# Side-chain edits at the interface of a nanobody with BOLA2

A protein surface rich in lysine, glutamine and glutamate is a difficult binding site, because these flexible side chains are already well solvated and a binder must compensate for the water it displaces. The site examined on BOLA2, a protein of flowering plants, was of this kind, with nonpolar residues scattered among polar helices, strand and loops.

Target sequence: MGVTKEQVESSLTSKLKPSHLEVTDTSGGCGASFVVEIVSEQFEGKRLLERHRLVNAALEEEMKEIHALSIKKAITPEQWKQQQESVEPKSEA

Starting nanobody (VHH), 126 residues: QVQLVESGGGSVQAGGSLRLSCAASGNTDGFATRGWFRQAPGKEREGVAALNELDGKTYYADSVKGRFTVSLDNAKNTVYLQMNSLKPEDTALYYCAADYDDDLELFLGGKGYLYWGQGTQVTVSA

Computed backbone of the complex, before any changes:
Amino acid sequence: MGVTKEQVESSLTSKLKPSHLEVTDTSGGCGASFVVEIVSEQFEGKRLLERHRLVNAALEEEMKEIHALSIKKAITPEQWKQQQESVEPKSEA
Amino acid sequence: QVQLVESGGGSVQAGGSLRLSCAASGNTDGFATRGWFRQAPGKEREGVAALNELDGKTYYADSVKGRFTVSLDNAKNTVYLQMNSLKPEDTALYYCAADYDDDLELFLGGKGYLYWGQGTQVTVSA
Repeated sequence: MGVTKEQVESSLTSKLKPSHLEVTDTSGGCGASFVVEIVSEQFEGKRLLERHRLVNAALEEEMKEIHALSIKKAITPEQWKQQQESVEPKSEA
Repeated sequence: QVQLVESGGGSVQAGGSLRLSCAASGNTDGFATRGWFRQAPGKEREGVAALNELDGKTYYADSVKGRFTVSLDNAKNTVYLQMNSLKPEDTALYYCAADYDDDLELFLGGKGYLYWGQGTQVTVSA
């Protein structure tokens, strides 16, 4: 019995209480590989590696069966707000 | 507020080398990618090199493979671009950029990068 998208979402929601969460199965439906985009206040003051460690810790049980986990984005709500307010820059000089 | 400041640009003869630096300041927590882009007069800005901070993987445009090297010094919060065997067609304004997203499309196309430097000029004479 493989890991489901819902199991990954449930664990991340419970442990990290994200304000935004996207989980995608990238293994062609085998449940062996996932990509995560997560926004949580718990990332405040933490560098990228530490943020990834928090995600991996939240998925400790799932990681026993998952072959690959990619964290596309791990940011705070403030950083996410800044991203939403940004306009893609073009050469302005 | 994040600031990216490039330095190390200048003039060099073809075949020469330059090393660009991009110092980041402010809240850079969560950055997943840093890259170098360039824009020659009258042309569109193009991606040159990028680095994924998590796994250390690098990407280079075909035109610079084997000649340019991107690297990161976490202690100094500075990304570098070592440019060897420079050619006149490398002449451009070089920009440093960074973003939270580690998606391949960010460093291939340059779209979606959240923070940009003001650029440093590189001029390569024949």

All structures and binding outcomes were computed predictions, and none was measured. Numbering runs sequentially along each chain and follows no antibody scheme. Each mutant was made from the best binder so far, the incumbent, and its edits were carried forward only if it replaced that incumbent.

## CDR3 against the target strand and glutamine-rich helix

The first mutant carried tryptophan in place of Tyr100 and of Leu108, and serine in place of Tyr113. Judged against the starting design, its predicted hold was neither firmer nor looser. Trp100 retained the packing on target Ile75 and Gln79 and reached Gln83, while binder Asn27 gained hydrogen bonds to target Gln79. Positions 108 and 113 had no stable contact before or after. The added contacts brought no net benefit, and the starting design remained the incumbent.

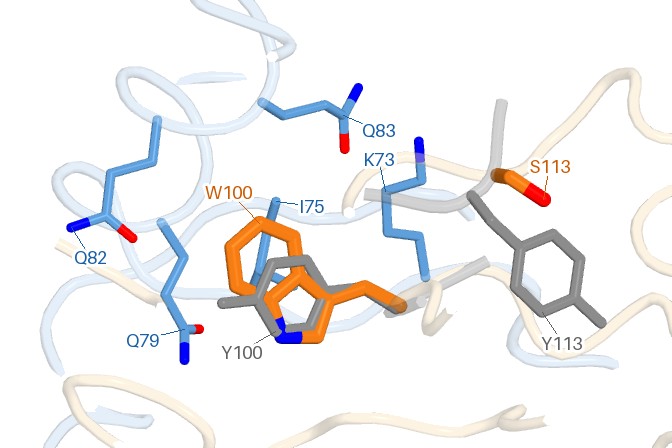
Tryptophan in place of Tyr100 and serine in place of Tyr113, with old side chains gray, new ones orange, and target Lys73, Ile75, Gln79, Gln82 and Gln83 blue. These views use one predicted model apiece and draw its polar contacts as dashes; only those that persist from model to model count as bonds in the text.

For alanine in place of Gly112 and threonine in place of Tyr115, predicted binding improved, and the mutant became the incumbent. Position 115 lost its hydrogen bond to target Gln82, and position 112 had no lasting contact in either form, so the contacts did not explain the gain.

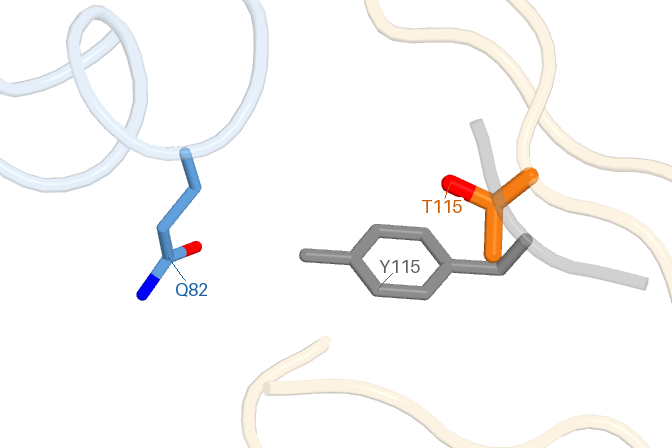
Threonine in place of Tyr115, with target Gln82.

Threonine in place of Tyr113 made predicted binding essentially no different and was not retained. In this incumbent the tyrosine lay against target Gln83 and Ser86, which threonine only grazed. Ring packing on these polar residues apparently contributed little.

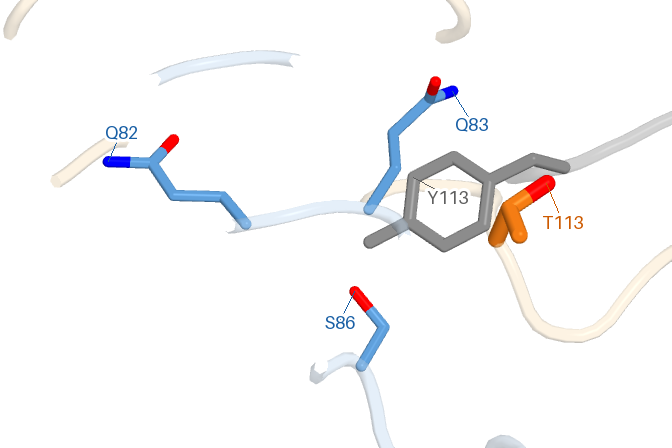
Threonine in place of Tyr113, with target Gln82, Gln83 and Ser86.

The mutant with phenylalanine in place of Tyr100, asparagine in place of Asp102 and glutamine in place of Gly110 was predicted to bind worse. Tyr100 had rested on target Lys73, Ile75 and Gln79, Asp102 had paired backbone to backbone with target Lys72, and Gly110 had lacked a stable contact. The mutant could not be placed reliably on the target, leaving the cause unresolved.

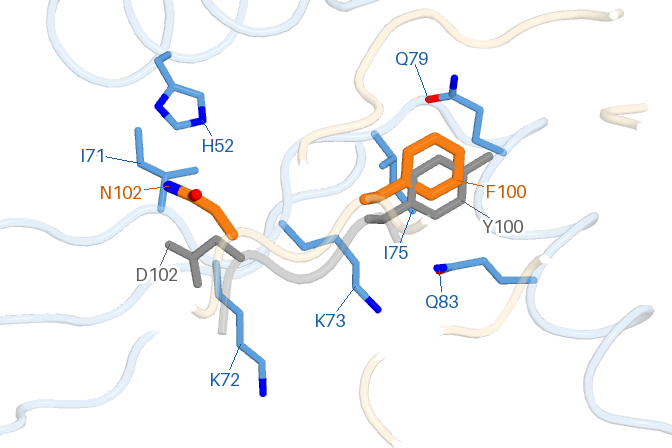
Phenylalanine in place of Tyr100 and asparagine in place of Asp102, with target residues including Lys72, Lys73, Ile75 and Gln79.

With tryptophan in place of Tyr100 as its only edit, the binder was predicted to underperform the incumbent by a wide margin. No dependable binding geometry emerged. The larger ring may not have fitted the tyrosine's seat on target Lys73, Ile75 and Gln79 in this version of the loop. Its tolerance in the first mutant suggested that the surrounding binder residues mattered.

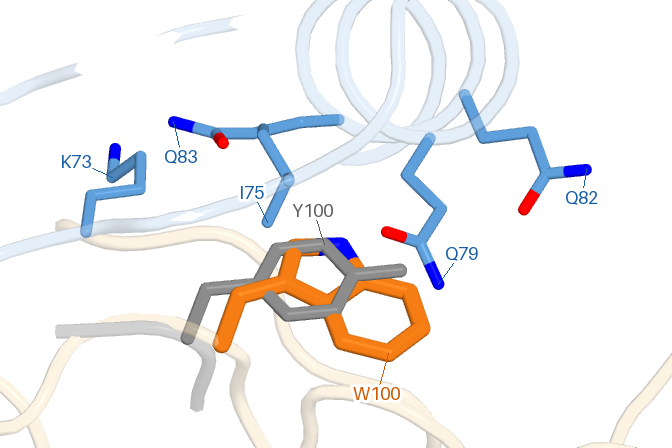
Tryptophan in place of Tyr100, with target Lys73, Ile75, Gln79, Gln82 and Gln83.

Given leucine in place of Asp103 and phenylalanine in place of Leu106 and of Tyr113, recognition of the target was expected to deteriorate. Positions 103 and 106 lost their marginal contact with target Lys72, and position 113 left target Gln83 and Ser86. The salt bridge from binder Asp101 moved from target Lys72 to Lys73. Removing an acid near these lysines may have contributed, although that edit was not isolated.

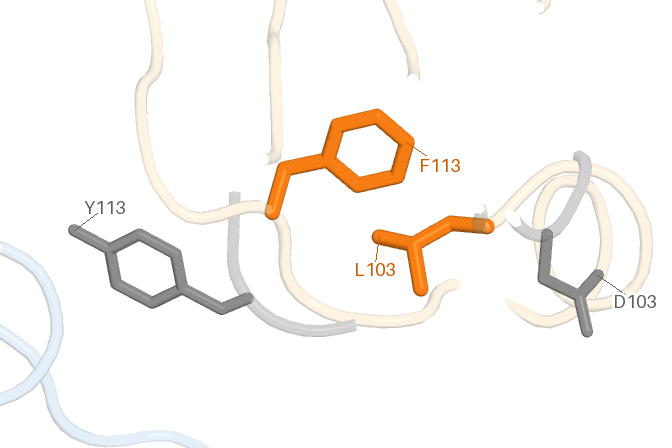
Phenylalanine in place of Tyr113 and leucine in place of Asp103, with the old binder laid onto the new pose and no target residue near enough to draw.

Asparagine in place of Asp102 gave a firmer predicted hold than the incumbent's and was carried forward. Asn102 preserved the backbone pairing and packing with target Lys72 and added a hydrogen bond to the backbone of target Ile71. Binder Leu114 also settled against target Gln83. An amide can donate a hydrogen bond to a backbone carbonyl whereas a carboxylate cannot, which plausibly explained the gain.

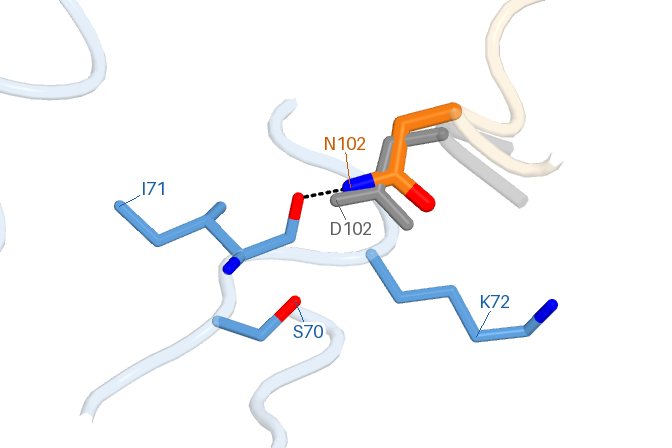
Asparagine in place of Asp102, with target Ser70, Ile71 and Lys72.

## The target's leucine patch, lysine pair and C-terminal loop

For serine in place of Leu54 and of Tyr113, with phenylalanine in place of Leu114, predicted binding deteriorated. Leu54, in CDR2, had covered target Leu48, Leu49 and His52, which the small, polar serine scarcely reached. Position 113 stayed peripheral, position 114 left target Gln83, and binder Asp101 lost its packing on target Lys73. Uncovering the leucine patch was one plausible cause among these.

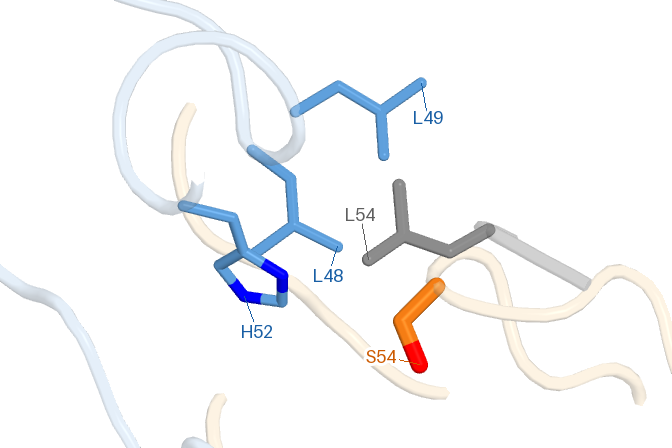
Serine in place of Leu54, with target Leu48, Leu49 and His52.

Glycine in place of Asn27, alanine in place of Asp101 and aspartate in place of Lys111 made predicted binding much weaker. Asp101 had lain against target Lys72 and Lys73 and formed a salt bridge with the former, whereas alanine hardly met either. Contacts at positions 27 and 111 were unchanged, and binder Leu54 lost target Leu49. The missing charge pair was the likeliest cause, though it was not tested alone.

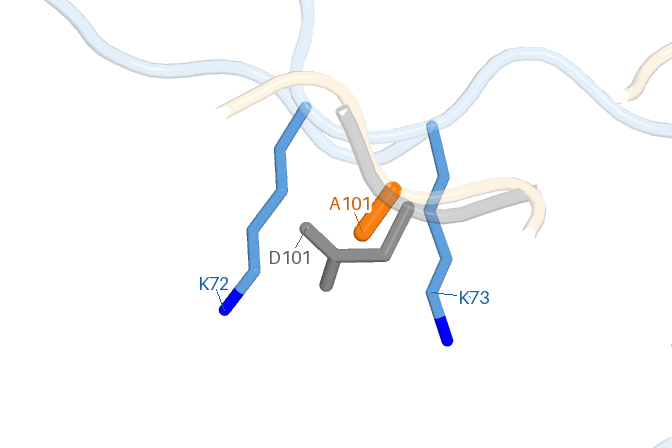
Alanine in place of Asp101, with target Lys72 and Lys73.

The mutant with glycine in place of Ala112, a reversion, was predicted to bind better and became the incumbent. A faint contact with target Glu88 disappeared, and binder Tyr113 took over from Leu114 in packing against target Gln83. Glycine's backbone freedom may have let the loop resettle. The result also hinted that the earlier paired gain owed more to Thr115 than to Ala112.

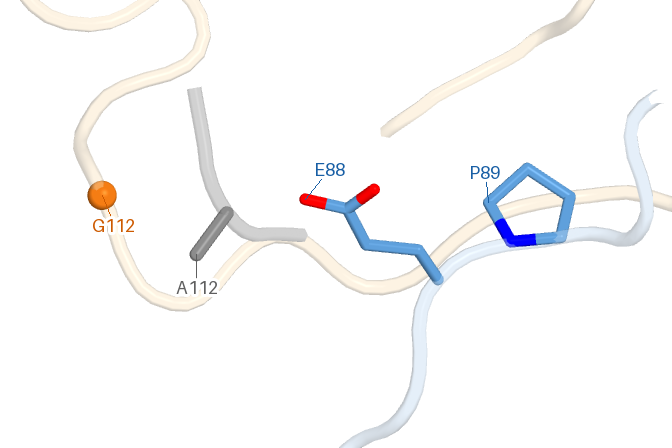
Glycine in place of Ala112, with target Glu88 and Pro89.

## The CDR loops across the target helices and strand

With tyrosine in place of Ala32, tryptophan in place of Tyr100 and threonine in place of Tyr113, the binder was predicted to outperform the incumbent, which it replaced. Ala32 had only brushed target Leu48. Tyr32 packed against target Leu48 and His52 and hydrogen-bonded to that histidine and the target Ile71 backbone, a combination suited to a ring bearing a hydroxyl.

Trp100 extended the packing on target Ile75 and Gln79 to Gln82 and Gln83, whose flat amides can lie against an indole. Thr113 added a hydrogen bond to target Gln83, the binder's N-terminus engaged target Gln82, and binder Asp101 paired with target Lys73, although some contacts elsewhere were lost. No edit could be credited alone. Both mutants that tolerated tryptophan had a smaller residue at position 113, which may have made room for it.

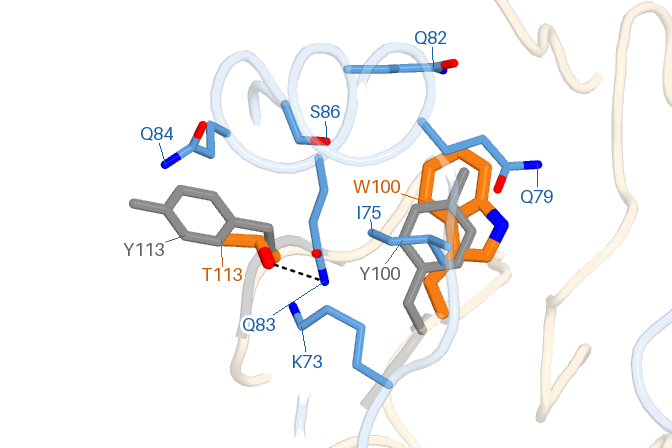
Tryptophan in place of Tyr100 and threonine in place of Tyr113, with target residues including Ile75, Gln79, Gln82 and Gln83.

Given aspartate in place of Tyr32, arginine in place of Asn102 and asparagine in place of Thr113, recognition was expected to deteriorate sharply. The original residues had supplied hydrogen bonds to target His52, Ile71, Lys72 and Gln83, and the mutant yielded no reliable complex for comparison. An acid beside target Leu48 and a positive charge beside target Lys72 could each have been unfavorable.

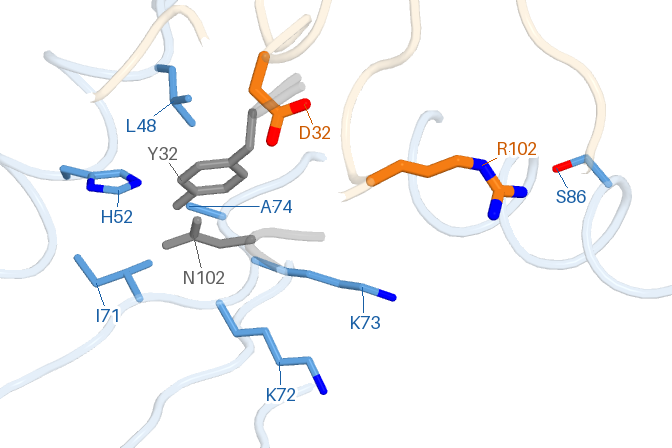
Aspartate in place of Tyr32 and arginine in place of Asn102, with target residues including Leu48, His52, Ile71 and Lys72.

The mutant with leucine in place of Phe31, lysine in place of Leu54 and glutamate in place of Asp101 had a far looser predicted hold than the incumbent. Position 31 remained marginal, and Lys54 gave up close packing on target Leu48. Glu101 leaned on target Lys72 but lost the salt bridge to target Lys73 and the hydrogen bond to Gln83, suggesting that length mattered there as well as charge. Binder Arg45 also lost its salt bridge with target Glu88.

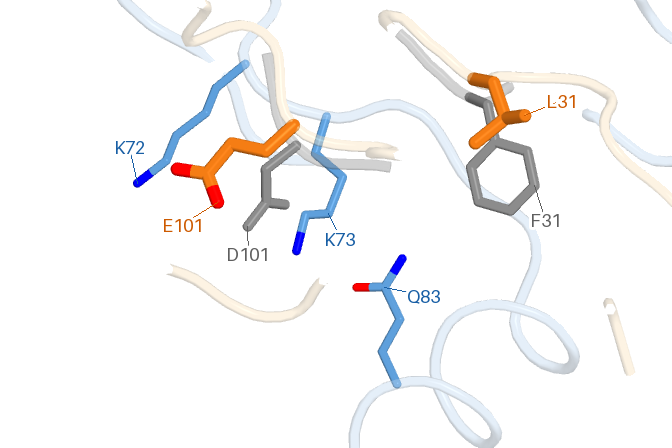
Glutamate in place of Asp101 and leucine in place of Phe31, with target Lys72, Lys73 and Gln83.

For serine in place of Trp100 and tyrosine in place of Thr113, predicted binding deteriorated greatly. The indole's broad packing was reduced to a serine hydrogen bond with target Gln83, while Tyr113 lay on target Gln83 and Gln84 without threonine's hydrogen bond. The binder shifted, releasing target Gln82 from its N-terminus and target Glu88 from its Arg45. The large ring had probably helped to hold the orientation.

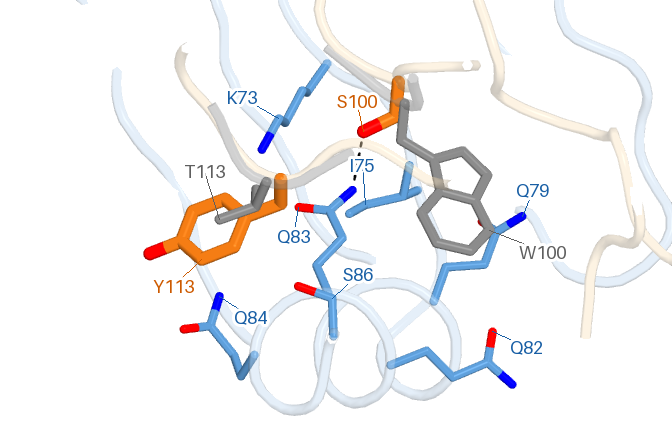
Serine in place of Trp100 and tyrosine in place of Thr113, with target residues including Ile75, Gln79, Gln83 and Gln84.

Tyrosine in place of Thr33, arginine in place of Lys111 and glycine in place of Thr113 made predicted binding stronger, and all were carried forward. Positions 33 and 111 had no persistent contact before or after. Position 113 exchanged its contacts with target Gln83 for a backbone hydrogen bond to target Ser86, perhaps through greater flexibility. Binder Leu54 regained target His52, while binder Asn102 lost its bond to target Ile71. These exchanges did not single out a cause.

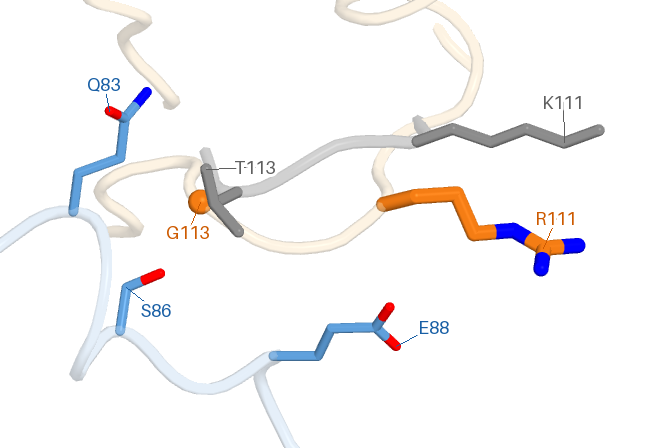
Glycine in place of Thr113 and arginine in place of Lys111, with target Gln83, Ser86 and Glu88.

The mutant with phenylalanine in place of Trp100, tryptophan in place of Leu108 and tyrosine in place of Thr115 was predicted to bind worse. Phe100 kept target Ile75 and Gln79 but no longer covered Gln82 and Gln83. Trp108 found no stable partner, and Tyr115 only skimmed the surface. Despite new contacts elsewhere, the binder's framework again released target Gln82 and Glu88, consistent with a need for the larger ring in this background.

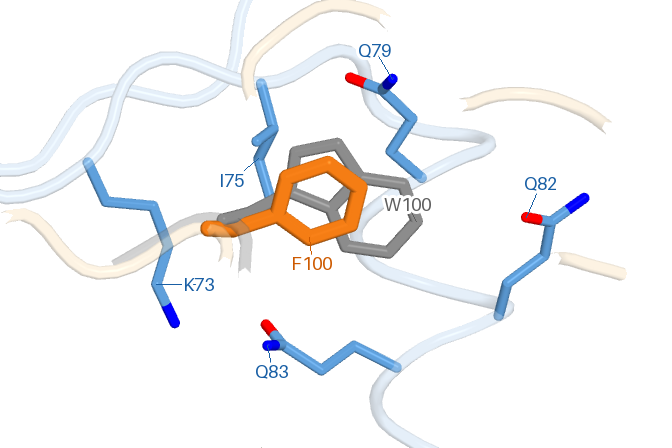
Phenylalanine in place of Trp100, with target Lys73, Ile75, Gln79, Gln82 and Gln83.

## CDR1 and the neighboring CDR3 surface

With serine in place of Gly30, the binder was predicted to fall far short of the incumbent. Glycine had only grazed target Leu48 and Arg51, whereas serine packed against that arginine and hydrogen-bonded to target Gln79. However, binder Asn27 and Asp29 lost their backbone hydrogen bonds to the same glutamine, and Asp29 left target Lys46. Even a small side chain apparently disrupted a loop arrangement worth more than its own contacts.

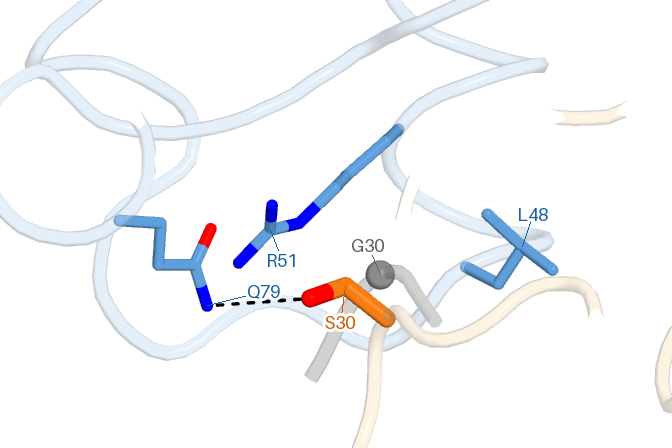
Serine in place of Gly30, with target Leu48, Arg51 and Gln79.

Given histidine in place of Asn27, glutamine in place of Trp100 and lysine in place of Gly110, recognition was expected to deteriorate. His27 lost the hydrogen bonds to target Gln79, Gln100 retained only target Ile75, and position 110 stayed peripheral. Binder Asp29 traded its bond to target Gln79 for contacts with target Gly45 and a salt bridge to target Arg51, which seemingly did not offset the losses along the glutamine-rich helix.

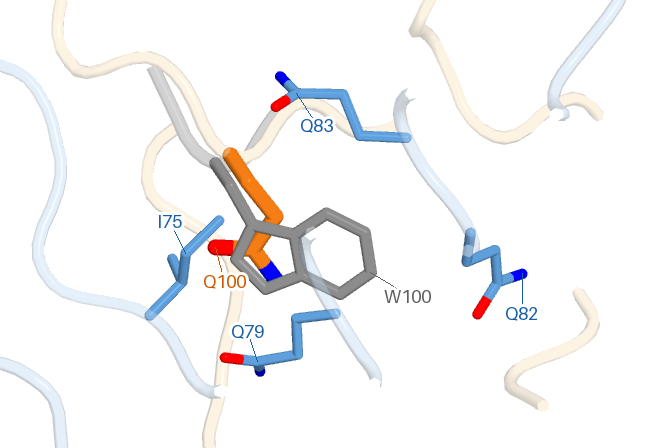
Glutamine in place of Trp100, with target Ile75, Gln79, Gln82 and Gln83.

Aspartate in place of Tyr32 and asparagine in place of Thr115 gave a far looser predicted hold than the incumbent's. Asp32 still touched target Leu48 but lost target His52 and Ile71. Asn115 gained a hydrogen bond to target Gln82, while binder Gly113 lost its bond to target Ser86. Both mutants containing Asp32 fared very poorly, which implicated the exchange of a ring for a short acid without isolating it.

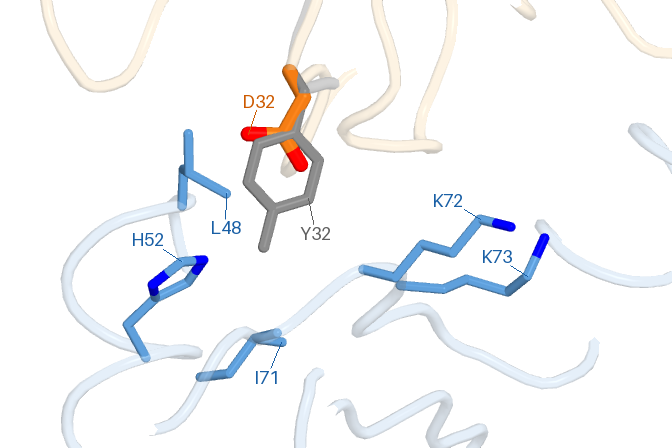
Aspartate in place of Tyr32, with target Leu48, His52, Ile71, Lys72 and Lys73.

## The whole interface

The best design was the incumbent established with Tyr33, Arg111 and Gly113, which also inherited Tyr32, Trp100, Asn102 and Thr115. It was predicted to bind far better than the starting nanobody, and its interface was modelled with confidence.

Final sequence: QVQLVESGGGSVQAGGSLRLSCAASGNTDGFYYRGWFRQAPGKEREGVAALNELDGKTYYADSVKGRFTVSLDNAKNTVYLQMNSLKPEDTALYYCAADWDNDLELFLGGRGGLTWGQGTQVTVSA

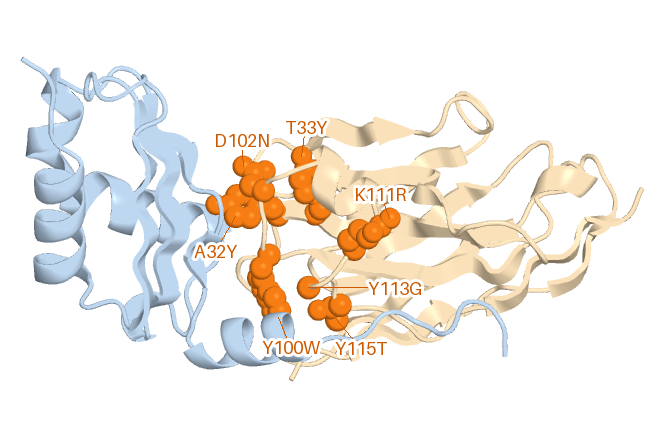
The whole final complex, with the target pale blue, the binder pale orange and side chains that differ from the start as orange spheres.

The predictions favored a binder that covered the target's nonpolar residues and placed short polar groups around them. Binder Tyr32 and Leu54 supplied a hydrogen-bonding ring and an aliphatic side chain for target Leu48 and His52. Binder Trp100 spanned target Ile75 and the glutamine-rich helix, but was favored only alongside a small residue at position 113. At the target's lysine pair, the preferred binder residues were a short acid at 101 and a neutral amide at 102.

Backbone interactions supported these side chains. The predictions favored glycine at binder positions 30 and 112, with CDR1 hydrogen-bonded to target Gln79 and CDR3 to target Ser86, while the framework engaged target Gln82, Glu88 and Pro89.

The clearest single edits to avoid were serine at position 30 and tryptophan at 100 while Tyr113 remained. On the less direct evidence of combined edits, the predictions also disfavored aspartate at 32, serine or lysine at 54, removing or lengthening the acid at 101, arginine at 102, and shrinking Trp100 once the interface had formed around it.